User: A glycine sits in a loop at the heart of this site on Natranaerobius glutaredoxin, with no side chain to shield its backbone. What does an antibody Fv need to bind there?

Target: MSEKVELFTTPTCPACKQVKSYLEEQGVDYVEHDISQDDEARKRMAEETGQMVVPIAKIGDDYIVGFDKEEYDRLLQL

Starting Fv: VH: QVQLQQSGAELVRPGTSVKVSCKASGYDLTDYGLEWIKQRPGQGLEWIGVIFPMVDYTNYNEKFRVKATLTADKSSSTAYMQLSSLTSDDSAVYFCARELGDYWGQGTLVTVSA VL: DIVMTQAAPSVPVTPGESVSISCRSSKSVEDRRGYFDLFWFLQRPGQSPQVLIYRISNRYSGVPDRFSGSGSGTAFTLRISRVEAEDVGVYYCMQRYRASRTFGSGTRLEIK

The two are predicted to dock like this:
Amino acid sequence: MSEKVELFTTPTCPACKQVKSYLEEQGVDYVEHDISQDDEARKRMAEETGQMVVPIAKIGDDYIVGFDKEEYDRLLQL
Amino acid sequence: QVQLQQSGAELVRPGTSVKVSCKASGYDLTDYGLEWIKQRPGQGLEWIGVIFPMVDYTNYNEKFRVKATLTADKSSSTAYMQLSSLTSDDSAVYFCARELGDYWGQGTLVTVSA
Amino acid sequence: DIVMTQAAPSVPVTPGESVSISCRSSKSVEDRRGYFDLFWFLQRPGQSPQVLIYRISNRYSGVPDRFSGSGSGTAFTLRISRVEAEDVGVYYCMQRYRASRTFGSGTRLEIK
Repeated sequence: MSEKVELFTTPTCPACKQVKSYLEEQGVDYVEHDISQDDEARKRMAEETGQMVVPIAKIGDDYIVGFDKEEYDRLLQL
Repeated sequence: QVQLQQSGAELVRPGTSVKVSCKASGYDLTDYGLEWIKQRPGQGLEWIGVIFPMVDYTNYNEKFRVKATLTADKSSSTAYMQLSSLTSDDSAVYFCARELGDYWGQGTLVTVSA
Repeated sequence: DIVMTQAAPSVPVTPGESVSISCRSSKSVEDRRGYFDLFWFLQRPGQSPQVLIYRISNRYSGVPDRFSGSGSGTAFTLRISRVEAEDVGVYYCMQRYRASRTFGSGTRLEIK
């Protein structure tokens, strides 16, 4: 696994906790962006995805919205 | 419970400007992007642009970049679209909509007449 | 810029039958960089549009399961099974790509 994994989250988002738990269980490293506190991450999210709804993962050039386990498995070869 | 309430119909002269409002209730205006859409009589939907009030970020359809200006007032939970240098081609119904398209305003008729 | 094409301006249907409405993007979902999303909307006469489908195939809450979306690459389809009289109106696809949105030209569903 060589792709950079970035997560856009908020602290109170239940689906965000599901994503983090799954990735940690699978031993996948990720960089978390808390959009409730990080203005640059919020703006980047609006520009790159056109929405303010979390969780969103960026894996290489691909995006996953919500906890879509099948997409995580596919893109991370799990 | 989520509602987008738009300002009333406008009858305006060519060459002037008009400002349409869209007041959000039942949610925090800053939590979502807000879209503006044009529909001429008997015609399809045409996207004008989106504003993200939290980050003061706006993106426009290139066709409307000079024509339209999108703003928002967080304290009144109201978004605005100003149309400038009006011509008869600007006569249309204008909608605001929340970024998922799940809630739409009722539309504002703008009529540009000499 | 992305262009969304709905080649059929209208589609006739007999109530109770099924119909498919097509939408084509000028850019393949596999060729894009950034988040891509595909919506279907219905606008009934005299009303604001309402969302039916998001992310190609996901029904919005409250939308009957006789509406289904599918597609990949550049081609997308809305299927309506067991068409009812209340389904009459204009159907629009819309592509969301990053902070940009593009509507298709619309397809009017008509009762024969």

Expert: All structures and outcomes here come from computation, not experiment. H: and L: mark the binder's heavy and light chains, and unprefixed residues are the target's. Numbering is sequential along each chain, with no antibody scheme. Your glycine is G50, whose backbone initially hydrogen-bonds with L:R96, L:R98 and L:R101.

User: The first round swaps Y to F at position L:35 in CDR-L1. The tyrosine rests on T49, Y63 and V65 and shares a backbone hydrogen bond with E48. Does binding improve?

Expert: No, predicted binding is on a par, so the start remains the incumbent. Phenylalanine keeps the packing without the E48 bond, suggesting the hydroxyl adds little.

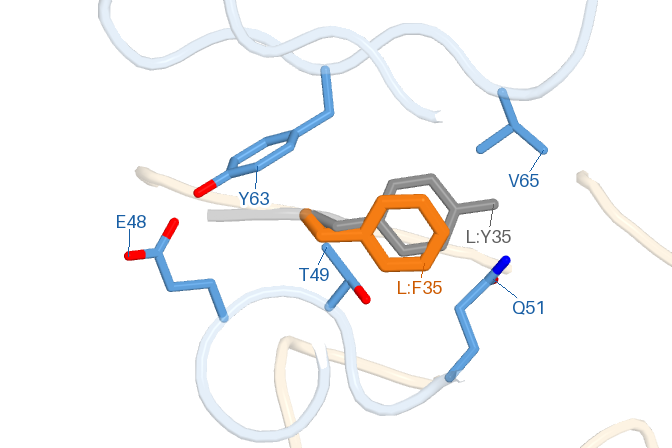
Y to F at position L:35 near T49, Y63 and V65, with the old side chain gray, the new orange and target residues blue. Throughout, dashed lines are the polar contacts of just the one model drawn; only those that persist from model to model count as bonds in the text.

User: What about Y to W at position H:32 in CDR-H1, with R to K at position L:101 in CDR-L3? The tyrosine touches V53, and the arginine lies against G50, bonding to its backbone.

Expert: Together they lower predicted affinity. Tryptophan still meets V53, but lysine only grazes G50, and the pose shifts, taking H:F52 off A46, G50 and Q51. Either swap could be responsible.

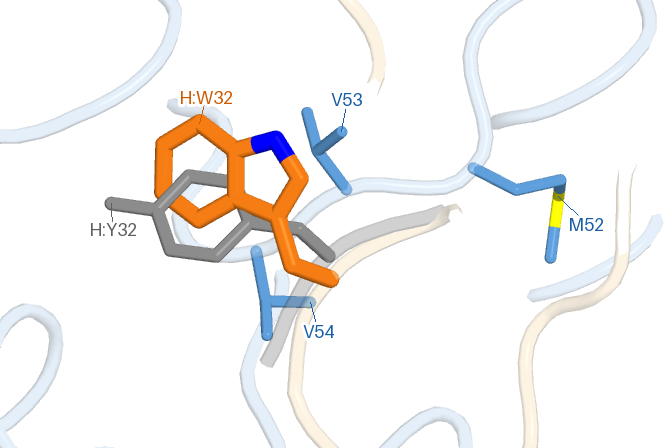
Y to W at position H:32 near M52, V53 and V54, with the old binder overlaid on the new pose.

User: H:M54 in CDR-H2 leans on R42. Which binds more tightly, M to D at position H:54 or the incumbent?

Expert: The incumbent, by a wide predicted margin. The variant has no reliable pose. Aspartate might seem a natural partner for arginine, but methionine's longer, nonpolar chain may be what suits this spot.

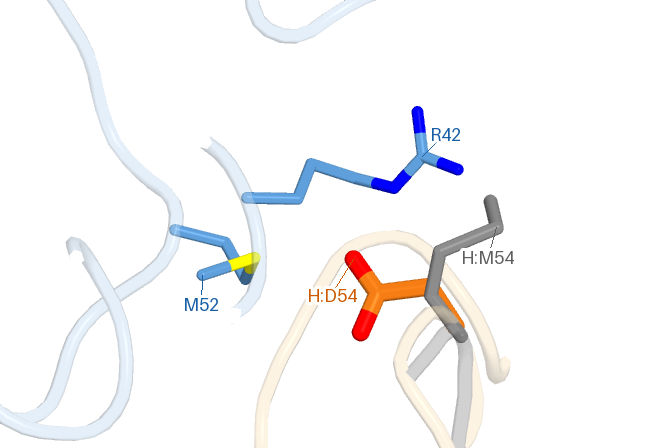
M to D at position H:54 near R42 and M52, with the variant overlaid on the earlier pose.

User: L:R33 in CDR-L1 has no lasting target contact. Would R to K at position L:33 disrupt binding?

Expert: No, it enhances predicted binding and is carried forward. Lysine forms a salt bridge with D61, perhaps because its shorter reach fits better. Elsewhere, L:Y35 trades its E48 hydrogen bond for one to Q51, while L:R55 loses its bond to V65 and L:R96 its bond to Q51.

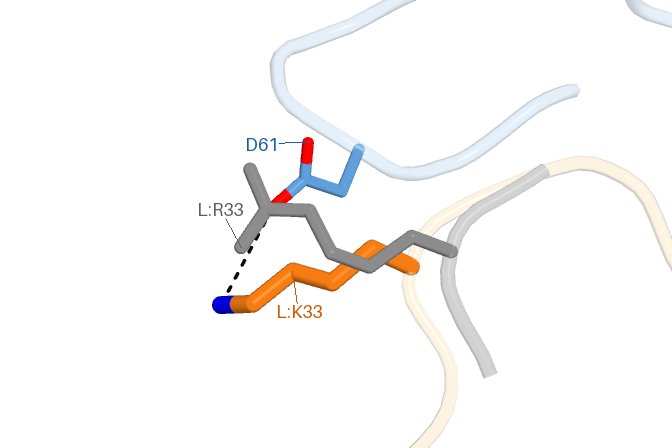
R to K at position L:33, with D61.

User: H:L100 in CDR-H3 only brushes V53. Does L to Q at position H:100 improve on the incumbent?

Expert: Yes, modelled binding improves, and the swap stays. Glutamine settles against V53. Its longer, polar side chain may better suit a loop with exposed backbone.

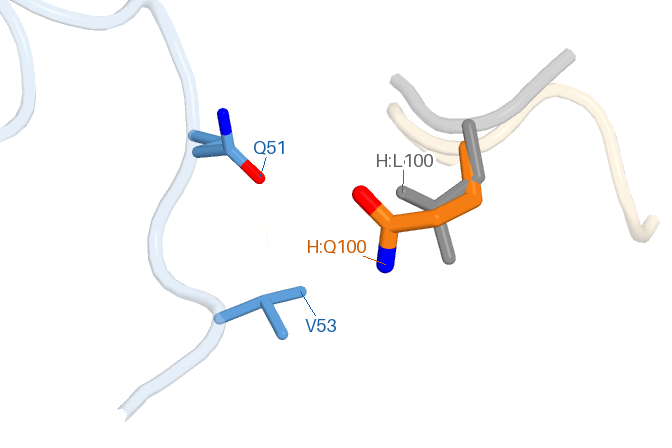
L to Q at position H:100, beside Q51 and V53.

User: H:F52 in CDR-H2 covers A46, G50, Q51 and M52, and L:R55 in CDR-L2 touches V65. What do F to L at position H:52 and R to Y at position L:55 do to affinity?

Expert: They lower predicted affinity sharply. No dependable pose emerges, so contacts cannot explain the drop or assign it to either swap.

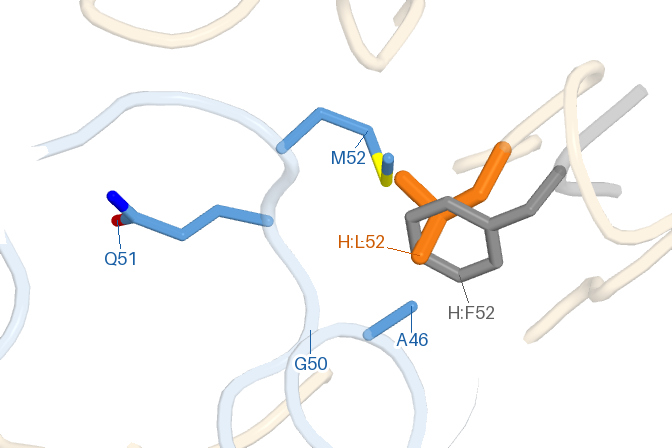
F to L at position H:52, with A46, G50, Q51 and M52.

User: L:Y35 rests on T49, Y63 and V65 and bonds to Q51, which L:R96 in CDR-L3 also touches. How does Y to F at position L:35 plus R to Q at position L:96 compare with the incumbent?

Expert: The variant is predicted to bind more tightly and becomes the incumbent. Phenylalanine packs against all those residues, and glutamine hydrogen-bonds to T49's backbone. H:E99 and L:R55 gain bonds to the backbones of V53 and V65, respectively. The ring swap was neutral earlier, which hints at glutamine, but the background has changed, so the pair shares the credit.

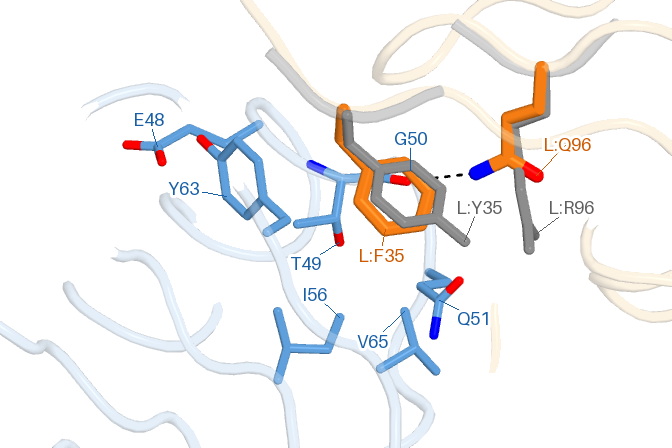
Y to F at position L:35 and R to Q at position L:96, around T49, Q51, Y63 and V65.

User: Would F to N at position L:35 disrupt binding? The ring contacts T49, Q51, Y63 and V65.

Expert: Yes, severely, in the prediction. Asparagine holds no stable contact, and the L:K33 salt bridge and L:R98's contacts with E48 and G50 disappear, despite new CDR-L1 contacts elsewhere. A small amide probably cannot cover this largely nonpolar patch.

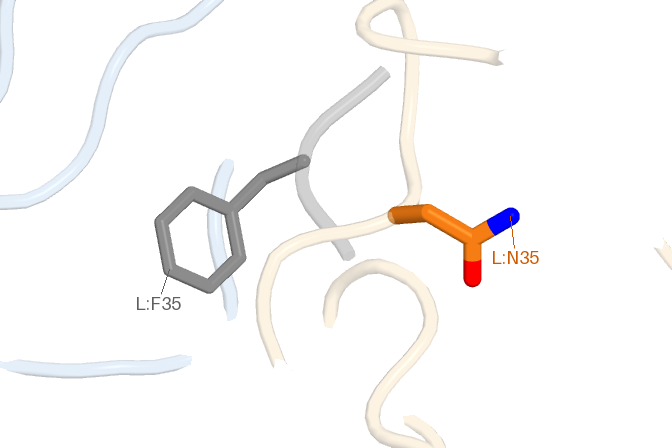
F to N at position L:35, with the old binder overlaid on the new pose.

User: H:E99 in CDR-H3 lies against Q51 and M52 and hydrogen-bonds to the backbones of M52 and V53. Does E to L at position H:99 improve binding?

Expert: No, computed binding declines steeply. Leucine merely skims G50, Q51 and M52. Its side chain cannot accept hydrogen bonds, which likely explains the loss.

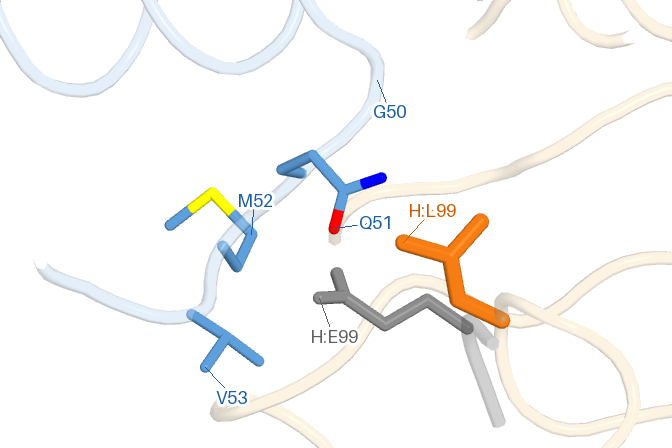
E to L at position H:99, beside G50, Q51, M52 and V53.

User: L:R98 in CDR-L3 touches E48 and pairs backbone to backbone with G50. What does R to K at position L:98 do?

Expert: Nothing meaningful; predicted affinity holds steady, and arginine stays. Lysine keeps the E48 contact, though the G50 bond goes. A long, positive side chain may be enough here.

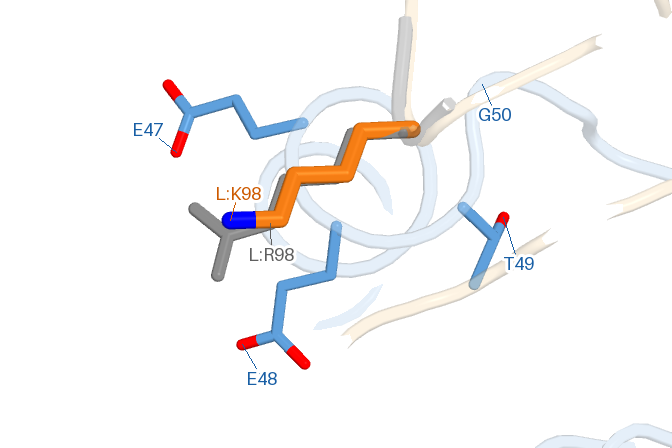
R to K at position L:98, near E48 and G50.

User: Returning to the ring on T49, Q51, Y63 and V65, which binds more tightly, F to L at position L:35 or the incumbent?

Expert: The predictions favor the incumbent. Leucine reaches only T49 and Y63, and both the L:K33 salt bridge and L:Q96's bond to T49 are lost. Being nonpolar seems insufficient without the ring's breadth.

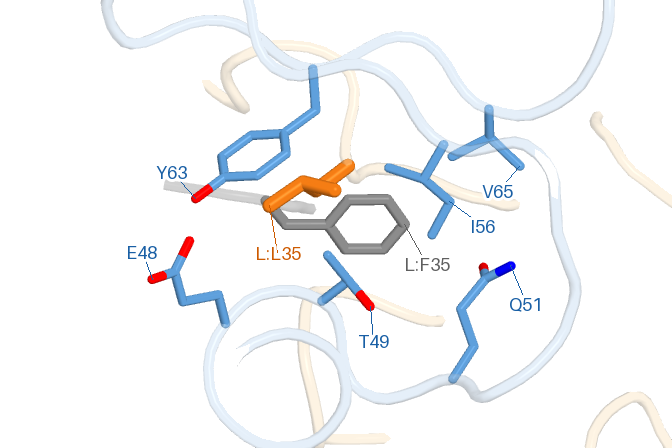
F to L at position L:35, with T49, Q51, Y63 and V65.

User: Would F to V at position L:35, on that same patch, disrupt binding when paired with R to Y at position L:98, where arginine meets E48 and G50?

Expert: Yes, modelled binding is badly disrupted. Valine retains T49, Y63 and V65 but misses Q51, while tyrosine hardly reaches E48, T49 and G50. The lost ring and lost charge may both contribute.

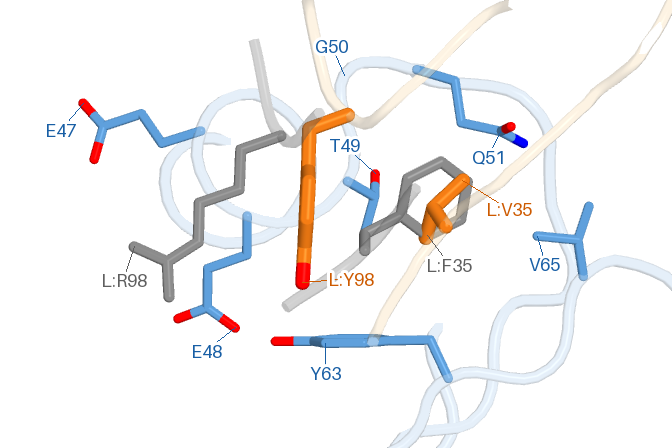
F to V at position L:35 and R to Y at position L:98, near E48, G50, Y63 and V65.

User: H:F52 covers A46, G50, Q51 and M52, and L:K33 bridges to D61. Does F to I at position H:52 with K to S at position L:33 improve binding?

Expert: No, it is predicted to be far weaker. Isoleucine misses Q51, serine scarcely meets D61, and L:R98 loses its G50 bond. Reduced packing and the missing salt bridge are both plausible causes.

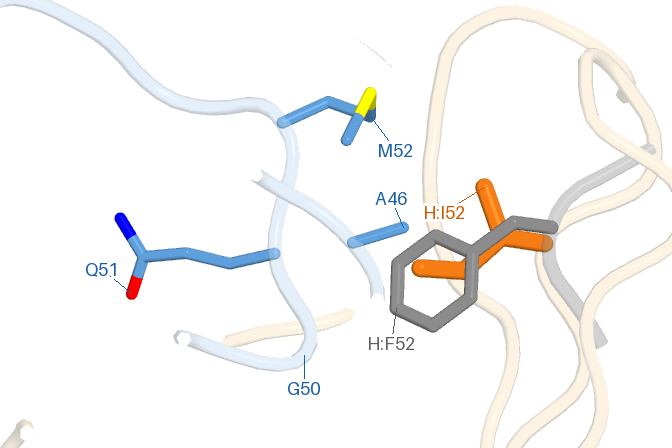
F to I at position H:52, with A46, G50, Q51 and M52.

User: What do R to F at position L:98 and R to Y at position L:101 do to affinity? Both arginines bond to G50's backbone, and L:R98 also touches E48.

Expert: Predicted affinity falls greatly, with no trustworthy pose to inspect. Perhaps two rings fit poorly where flexible, positive side chains sat.

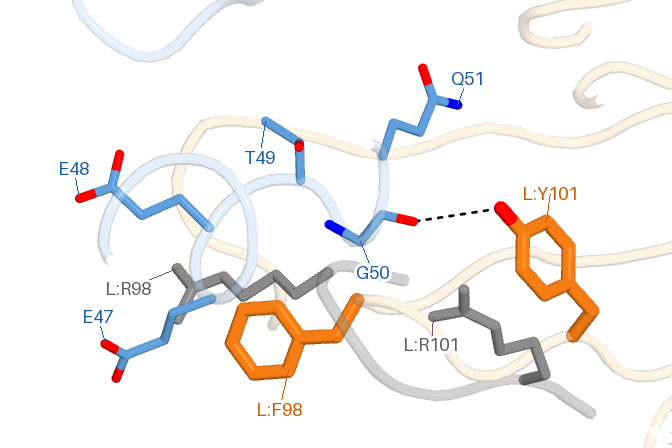
R to F at position L:98 and R to Y at position L:101, near E48, T49 and G50.

User: H:V55 in CDR-H2 sits against R42 and K43 on a helix. How does V to L at position H:55 compare with the incumbent?

Expert: The incumbent is expected to bind more tightly. Leucine touches the same residues, so the contacts do not explain the difference.

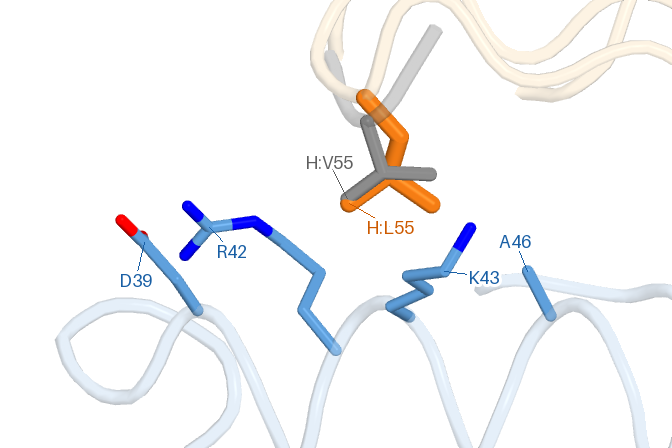
V to L at position H:55, beside R42 and K43.

User: Would Y to K at position H:32, where the ring rests on V53, disrupt binding?

Expert: No, predicted binding looks undisturbed, and tyrosine stays. Lysine only brushes M52 and V53, suggesting this ring contributes little.

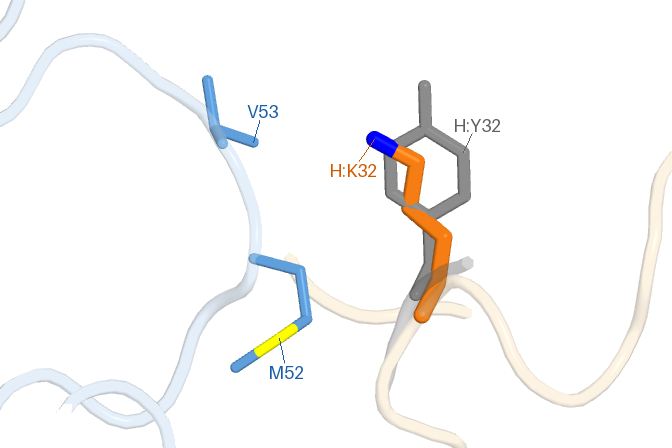
Y to K at position H:32, near M52 and V53.

User: In CDR-H2, H:F52 covers A46, G50, Q51 and M52, while H:Y57 meets A46 and E47. Does F to W at position H:52 with Y to F at position H:57 improve binding?

Expert: No, computed binding drops heavily. Tryptophan sits on M45 and M52, H:F57 keeps only A46, and the L:K33 salt bridge breaks. The larger ring may displace the binder, though the missing hydroxyl could also matter.

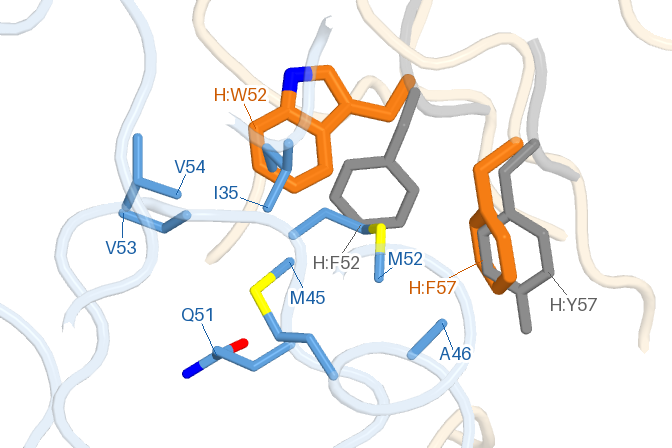
F to W at position H:52 and Y to F at position H:57 near M45, A46 and M52, with the old binder overlaid on the new pose.

User: Which design comes out best?

Expert: The one carrying R to K at position L:33, L to Q at position H:100, Y to F at position L:35 and R to Q at position L:96. It is predicted to bind far better than the start, with moderate confidence in its interface.

Final Fv: VH: QVQLQQSGAELVRPGTSVKVSCKASGYDLTDYGLEWIKQRPGQGLEWIGVIFPMVDYTNYNEKFRVKATLTADKSSSTAYMQLSSLTSDDSAVYFCAREQGDYWGQGTLVTVSA VL: DIVMTQAAPSVPVTPGESVSISCRSSKSVEDRKGFFDLFWFLQRPGQSPQVLIYRISNRYSGVPDRFSGSGSGTAFTLRISRVEAEDVGVYYCMQQYRASRTFGSGTRLEIK

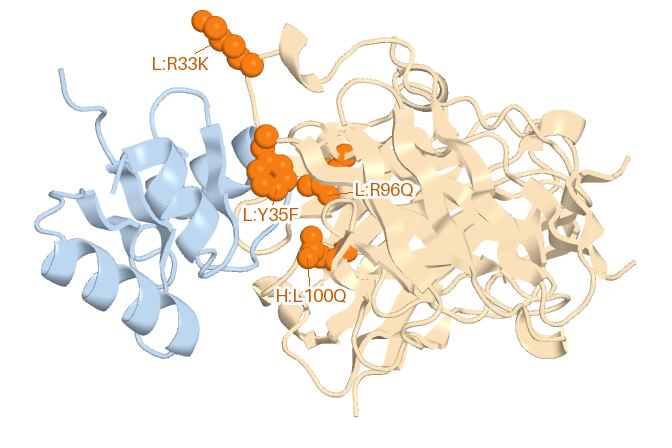
The final complex, with the target pale blue, the binder pale orange and the changed side chains as orange spheres.

User: What does this target want from a binder?

Expert: The predictions favor hydrogen-bonding partners along T49 to V53: glutamate at H:99, glutamine at L:96 and arginine at L:101 for the backbone, plus glutamine at H:100, which ends up bonded to Q51. Around these, they favor an aromatic ring at L:35, lysine at L:33 facing D61, arginine or lysine at L:98, and H:M54 and H:V55 against the helix. Phenylalanine also looks preferred at H:52, although that position, like L:96 and L:101, changes only in paired swaps. H:32 tolerates lysine.

They disfavor losing the ring at L:35, leucine at H:99 or H:55, aspartate at H:54, and paired aromatics at L:98 and L:101.